# Side-chain chemistry at a nanobody interface with a Rho-binding antiterminator

The site on the Rho-binding antiterminator of *Pseudoteredinibacter isoporae* poses a mixed chemical problem. Its strands and an adjoining loop place aliphatic side chains among histidines, a lysine and exposed backbone groups, so a binder has to cover nonpolar surface while compensating the polar atoms it removes from water. All structures and outcomes here are computed rather than measured, and real binding may differ.

Target sequence: MLSCQIYDVLELCCIYHLAIKVELESGQCVHGVPSDLGKDHSGDEILEILLHAVPSKTKHAIKLSQIVSIEALVQNPHFDKVEFLPENKK

Starting nanobody sequence: QVQLQESGGGVVGPGGSLRLACAFSGRISILLAIAWFRQTPGEERDFVAAIEWEGGLTSYGDFVEGRFTITRDNAKNTVNLQMNFLKPEDTADYYCAAARRGGPPGEYAYWGQGTQVTVSS

A model of the two together, with the target as the first chain:
Amino acid sequence: MLSCQIYDVLELCCIYHLAIKVELESGQCVHGVPSDLGKDHSGDEILEILLHAVPSKTKHAIKLSQIVSIEALVQNPHFDKVEFLPENKK
Amino acid sequence: QVQLQESGGGVVGPGGSLRLACAFSGRISILLAIAWFRQTPGEERDFVAAIEWEGGLTSYGDFVEGRFTITRDNAKNTVNLQMNFLKPEDTADYYCAAARRGGPPGEYAYWGQGTQVTVSS
Repeated sequence: MLSCQIYDVLELCCIYHLAIKVELESGQCVHGVPSDLGKDHSGDEILEILLHAVPSKTKHAIKLSQIVSIEALVQNPHFDKVEFLPENKK
Repeated sequence: QVQLQESGGGVVGPGGSLRLACAFSGRISILLAIAWFRQTPGEERDFVAAIEWEGGLTSYGDFVEGRFTITRDNAKNTVNLQMNFLKPEDTADYYCAAARRGGPPGEYAYWGQGTQVTVSS
């Protein structure tokens, strides 16, 4: 379970359309603009992100449990980088 | 600050294969992604494929339908597009492009000169 502070940062990214880099446990990175928080058909919590590298508004779904960190791609007043601590991934 | 040069274009029959390469140089620290686009005369540029610099996430245009594969070769400093099962409608000028970190989403700032792919029926 992610802390309330992490959920707040993710929600801010969605509200303010903050471009971020998401680092996953696999080592994969995803760059884009978060659009929504939700759940997939299995009930897993997800972040929907509009991929930065694709000219259309192609959405990519990321399971919150797989995220290691998020980092702002453009300076903003809310955050620079947030680490998802291991105890927050249950 | 990033230079791109395409190669590998040519003429091939329907169902054939070609492998395009995009040689890149310059300030690679600013790169977010390298992509392939294509354009036929009188039409807008179509997104073909992209690979994100960090982590290697790949994305494809819908018309690709699993026929193309984008890869990165760090030893050769290239991003390659393997094109299989080519159709006449794939005939176009193919362009390599790079998006910079911190640029507007979906925008590509650096472009190569293009390489022609012709699939003759």

Numbering is sequential along each chain and follows no antibody scheme. Initially, the binder's CDR2 lies against the target strands around His31, CDR3 meets target His52 and Ala53, and framework Phe37 and Phe47 cover target Pro55. Each design is built from and compared with the reference, the best design so far. All mutations are in the binder.

## Glutamate 52 to phenylalanine

Mutating glutamate 52 to phenylalanine in CDR2 has a strongly negative predicted effect. Glu52 hydrogen bonds to the backbone and side chain of target His31, which a phenyl ring cannot do. The starting interface may depend on those bonds, although the mutant has no reliable pose to confirm this.

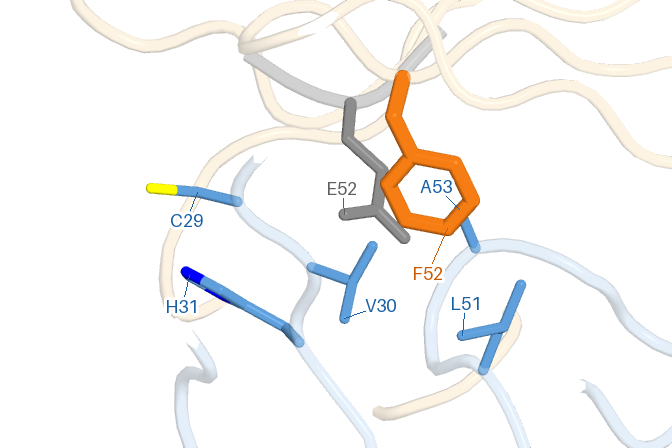
Glutamate 52 (gray) to phenylalanine (orange), with target residues including Val30, His31 and Leu51 in blue. In every panel, a dashed line is a polar contact in that particular model; the description keeps to bonds found in a majority of the models.

## Glutamate 52 to phenylalanine, alanine 99 to methionine

With glutamate 52 to phenylalanine and alanine 99 to methionine together, the predicted effect is strongly negative. Ala99 in CDR3 has no steady contact, and the mutant cannot be placed with confidence. A longer side chain there evidently does not offset replacing Glu52.

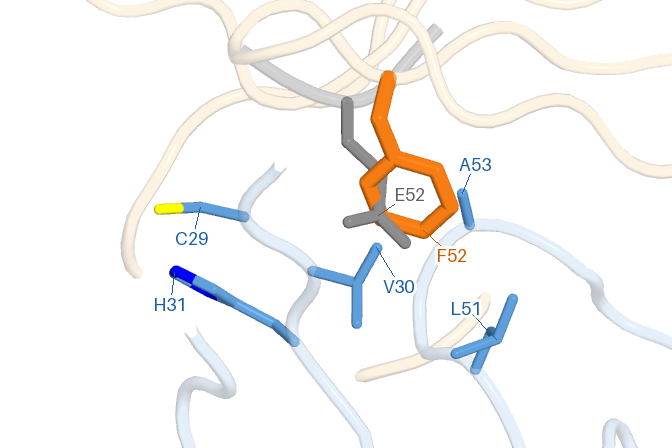
Glutamate 52 to phenylalanine, beside target Val30, His31 and Ala53.

## Leucine 57 to phenylalanine, arginine 101 to threonine, tyrosine 108 to phenylalanine

The predicted effect of leucine 57 to phenylalanine, arginine 101 to threonine and tyrosine 108 to phenylalanine is negative. In the reference, Leu57 touches target Gln28 and Val30, Arg101 pairs with target Glu71, and Tyr108 hydrogen bonds to the target's Ala53 backbone. Losing either polar interaction could matter, but the pose is uncertain and no mutation is isolated.

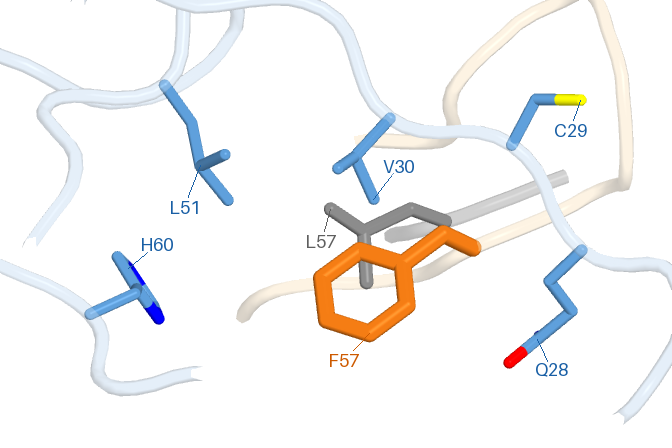
Leucine 57 to phenylalanine, near target Gln28, Val30 and Leu51.

## Leucine 57 to tyrosine, arginine 101 to isoleucine, proline 105 to lysine

Combining leucine 57 to tyrosine, arginine 101 to isoleucine and proline 105 to lysine gives a positive predicted effect, and all three enter the reference. Tyr57 in CDR2 keeps target Gln28 and Val30 and also reaches Leu24 and Leu51. In CDR3, Ile101 gives up the salt bridge to target Glu71 but removes a positive charge near target Lys21. Lys105, like the proline, rests against target Val33 and His52. Broader packing and less repulsion may outweigh some packing lost by binder Glu52 and Glu54, though the contributions cannot be separated.

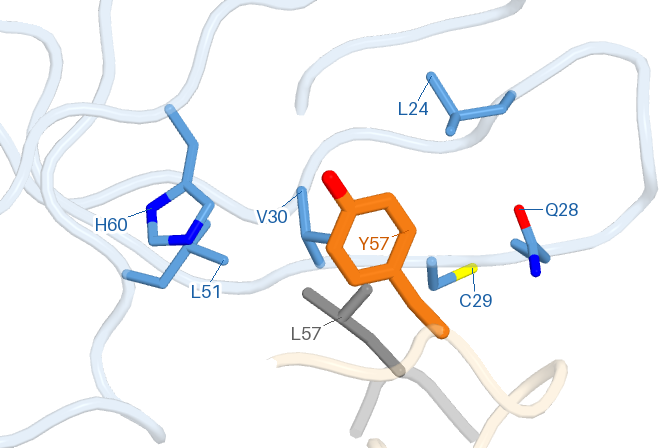
Leucine 57 to tyrosine, among target Leu24, Gln28, Val30 and Leu51.

## Tyrosine 57 to leucine, serine 59 to lysine

For tyrosine 57 to leucine with serine 59 to lysine, the predicted effect is strongly negative. No dependable pose emerges. The reversion removes the ring covering target Leu24 and Leu51, while lysine may crowd the space where Ser59 grazes target Leu51, Val54 and His60. Either could be responsible.

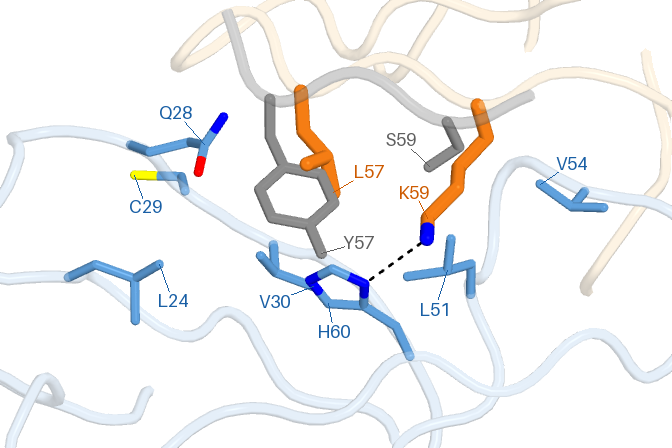
Tyrosine 57 to leucine and serine 59 to lysine, with target Leu24, Leu51, Val54 and His60.

## Alanine 99 to methionine

On its own, alanine 99 to methionine has a positive predicted effect and is carried forward. Methionine reaches target His52 and Ala53, where alanine makes no lasting contact. Its flexible, nonpolar chain probably fills space against the loop, outweighing the contact that binder Leu32 loses with target His52.

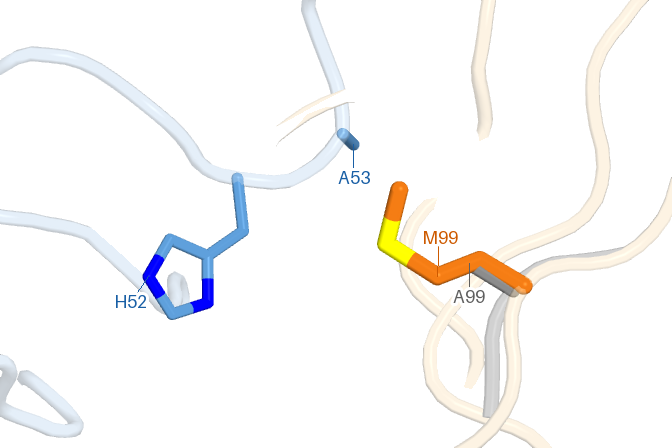
Alanine 99 to methionine, beside target His52 and Ala53.

## Leucine 32 to tyrosine

The predicted effect is negative for leucine 32 to tyrosine in CDR1. Leu32 touches only target His31, whereas tyrosine also bonds to that residue's backbone and reaches His52 and Ala53. Further hydrogen bonds appear elsewhere, but binder Glu52 loses a bond to target His31 and binder Glu54 loses packing against target Cys29. The ring may disturb CDR2, although the contacts do not clearly explain the result.

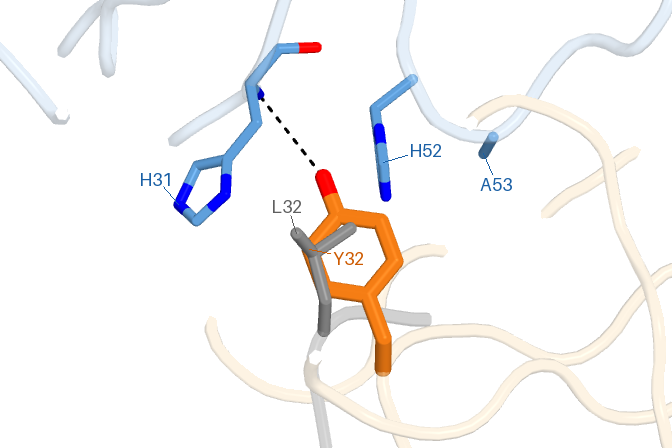
Leucine 32 to tyrosine, with target His31, His52 and Ala53.

## Leucine 32 to proline

Changing leucine 32 to proline also has a negative predicted effect. Contact with target His31 disappears, although binder Lys105 gains a bond to the target's Leu51 backbone. Leucine plausibly suits a space that proline underfills and tyrosine crowds.

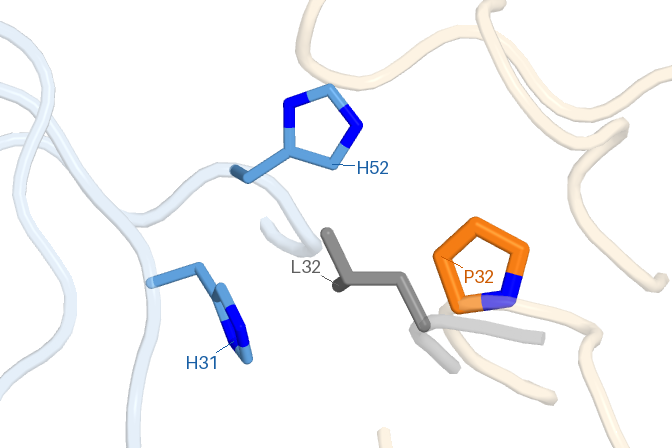
Leucine 32 to proline, near target His31 and His52.

## Glutamate 52 to phenylalanine, glycine 103 to alanine

Pairing glutamate 52 to phenylalanine with glycine 103 to alanine yields a positive predicted effect and a new reference. Phe52 trades the hydrogen bonds to target His31 for packing across Val30, His31, Leu51 and Ala53. Ala103 only brushes target His52, where glycine has no steady contact. Binder Ser59 gains a hydrogen bond and packing with target His60, and binder Lys105 bonds to the target's Leu51 backbone.

Phe52 is strongly unfavorable in the starting background, even alongside Met99. One reading is that Tyr57, which shares target Val30 and Leu51 with it, now completes a nonpolar patch. Ala103, Ile101 or Lys105 could also account for the reversal.

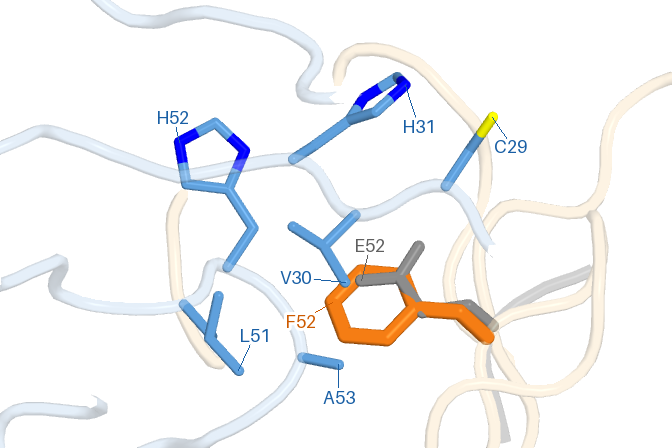
Glutamate 52 to phenylalanine, among target Val30, His31, Leu51 and Ala53.

## Leucine 31 to isoleucine

Leucine 31 to isoleucine is neutral in the prediction, so the reference stands. Neither isomer at this CDR1 position holds a contact with the target, and new packing between binder Lys105 and target Leu50 brings no evident benefit.

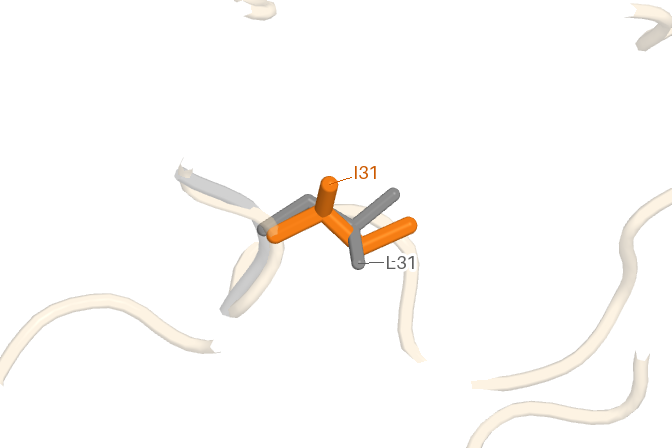
Leucine 31 to isoleucine, with no target residue close enough to draw.

## Glycine 102 to asparagine

The predicted effect of glycine 102 to asparagine is neutral, and the mutation is not retained. Neither residue engages the target from this CDR3 position. Target His31 gains contact with binder Ile101 and loses it with binder Phe52, changes that may cancel.

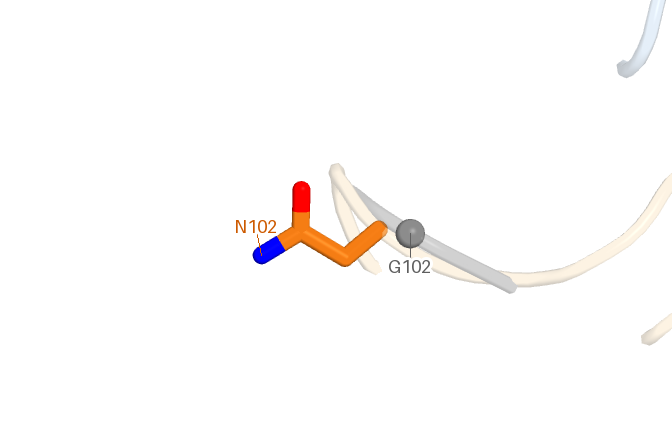
Glycine 102 to asparagine, with no target residue in drawing range.

## Alanine 50 to methionine, methionine 99 to asparagine, lysine 105 to leucine

Together, alanine 50 to methionine, methionine 99 to asparagine and lysine 105 to leucine have a strongly negative predicted effect. Met50 sits more firmly against target Ala53, but Asn99 no longer reaches target His52. Leu105 still touches His52 but cannot reproduce lysine's hydrogen bonds to the target backbone at Leu51, Val54 and Ser56. Binder Glu54 also loses its backbone pairing with target Cys29. These losses probably outweigh the new contacts that binder Leu32 and Ala103 make with target His52.

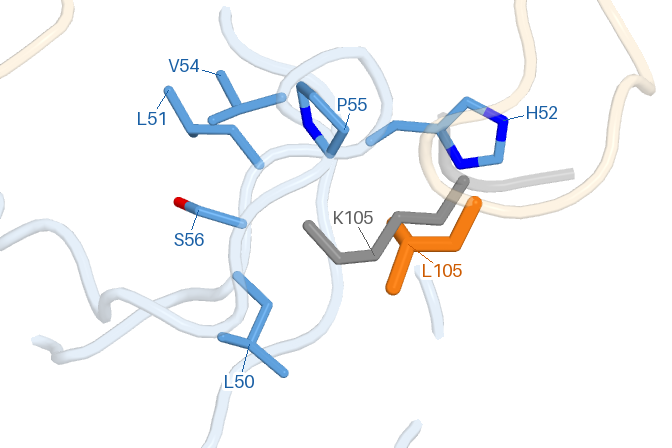
Lysine 105 to leucine, beside target Leu51, His52, Val54 and Ser56.

## Glycine 56 to tyrosine, methionine 99 to serine

For glycine 56 to tyrosine plus methionine 99 to serine, the predicted effect is strongly negative. Serine is probably too short to replace methionine against target His52 and Ala53, and tyrosine may not fit where Gly56 skims target Gln28. Without a trustworthy pose, both explanations remain tentative.

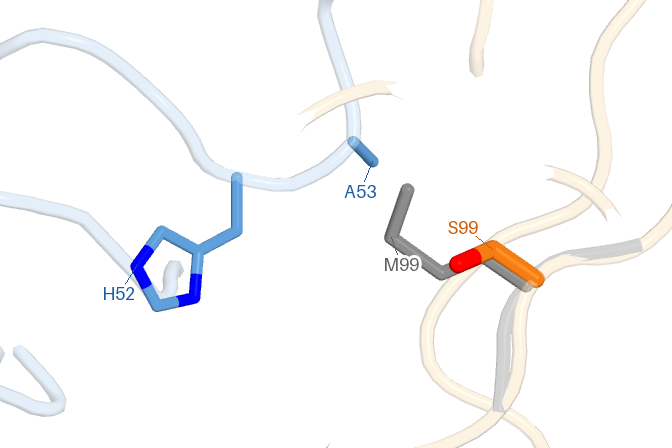
Methionine 99 to serine, near target His52 and Ala53.

## Phenylalanine 52 to tyrosine, glycine 56 to proline, isoleucine 101 to glutamate

A design carrying phenylalanine 52 to tyrosine, glycine 56 to proline and isoleucine 101 to glutamate shows a strongly negative predicted effect. The contacts offer little explanation. Tyr52 keeps the ring's packing and adds bonds to the target backbone at His31, His52 and Ala53. Pro56 still grazes target Gln28, and Glu101 loses only a marginal contact with target His31. Strain from proline, or the cost of removing water from the new polar groups, may contribute.

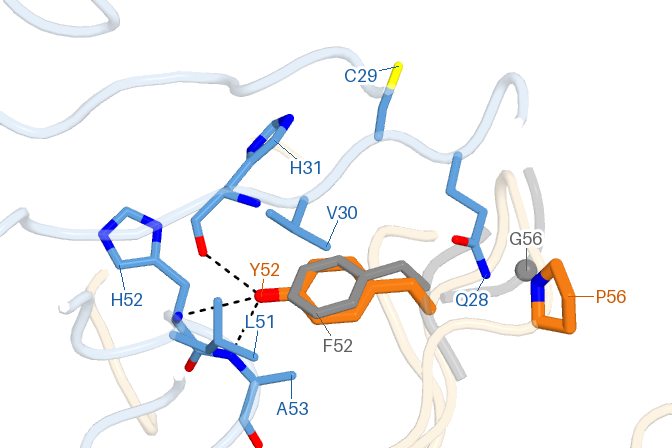
Phenylalanine 52 to tyrosine and glycine 56 to proline, with target Gln28, His31, His52 and Ala53.

## Lysine 105 to tyrosine

Mutating lysine 105 to tyrosine has a negative predicted effect. The ring spreads over target Leu50, Leu51, His52 and Pro55 and bonds to the backbone of Val54 and Lys57. However, the bonds to target Leu51 and Ser56 disappear, and binder Phe52 and Ser59 lose packing against target His31 and His60, respectively. An ammonium group, able to donate to several carbonyls at once, seems to suit this loop better than extra nonpolar surface.

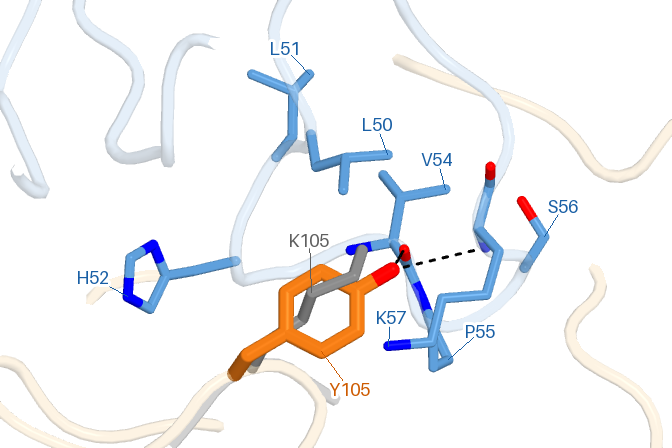
Lysine 105 to tyrosine, among target Leu51, His52, Val54, Ser56 and Lys57.

## Tryptophan 53 to leucine, glycine 102 to asparagine, alanine 109 to serine

The predicted effect of tryptophan 53 to leucine, glycine 102 to asparagine and alanine 109 to serine is positive, and all three are kept. None of these positions steadily touches the target before or after, so contacts do not explain the gain. Since Asn102 alone is neutral, an indirect effect of Leu53, Ser109 or the combination on loop shape is plausible.

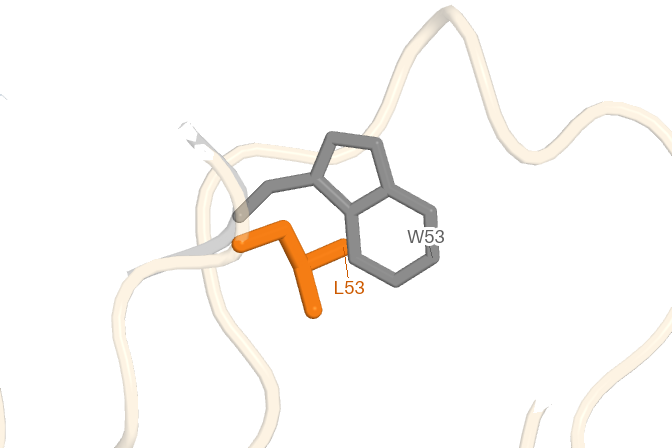
Tryptophan 53 to leucine, with no target residue near enough to show.

## Tyrosine 108 to serine

With tyrosine 108 to serine, the predicted effect is strongly negative. Tyr108 in CDR3 both lies against target Ala53 and hydrogen bonds to its backbone. Serine retains a hydroxyl but probably lacks the reach for either role, and the mutant has no well-defined pose.

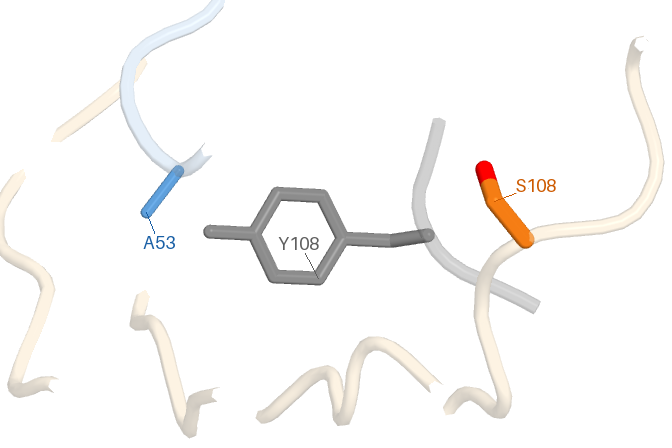
Tyrosine 108 to serine near target Ala53, with the variant laid onto the reference's pose.

## The resulting design

The best design overall is the reference that adds Leu53, Asn102 and Ser109 to the previously retained Phe52, Tyr57, Met99, Ile101, Ala103 and Lys105. Relative to the start, the combined predicted effect is strongly positive, and the interface is modelled with confidence.

Its sequence: QVQLQESGGGVVGPGGSLRLACAFSGRISILLAIAWFRQTPGEERDFVAAIFLEGGYTSYGDFVEGRFTITRDNAKNTVNLQMNFLKPEDTADYYCAAMRINAPKGEYSYWGQGTQVTVSS

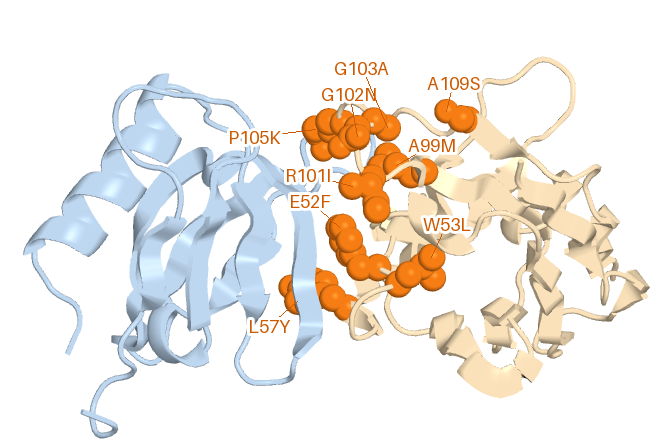
The final complex, with the target pale blue, the binder pale orange and side chains that differ from the start as orange spheres.

## What the predictions favor against this target

On the target strands, the predictions favor aromatic coverage of Val30 and Leu51 by binder Tyr57 and Phe52, with Phe52 favored only in the company of other mutations. Binder Leu32 supplies a medium-sized aliphatic contact to target His31, while binder Glu54 forms a salt bridge with target Lys21 and pairs with the backbone of Cys29.

Along the target loop, they favor long side chains and partners for the backbone. Binder Met99 covers target His52 and Ala53, Lys105 donates to the target backbone at Leu51, Val54 and Ser56, and Tyr108 reaches that of Ala53. Binder Gly106 pairs with the target's His52 backbone, and framework Phe37 and Phe47 cover target Pro55, although these three, like Glu54, are untested by mutation.

The predictions disfavor serine at binder position 108, tyrosine at 105, and tyrosine or proline at 32. Short polar residues at 99, leucine at 105 and replacements for Gly56 also look unfavorable, but only in combined designs. Extra contacts alone do not ensure better predicted binding, particularly when they displace existing hydrogen bonds.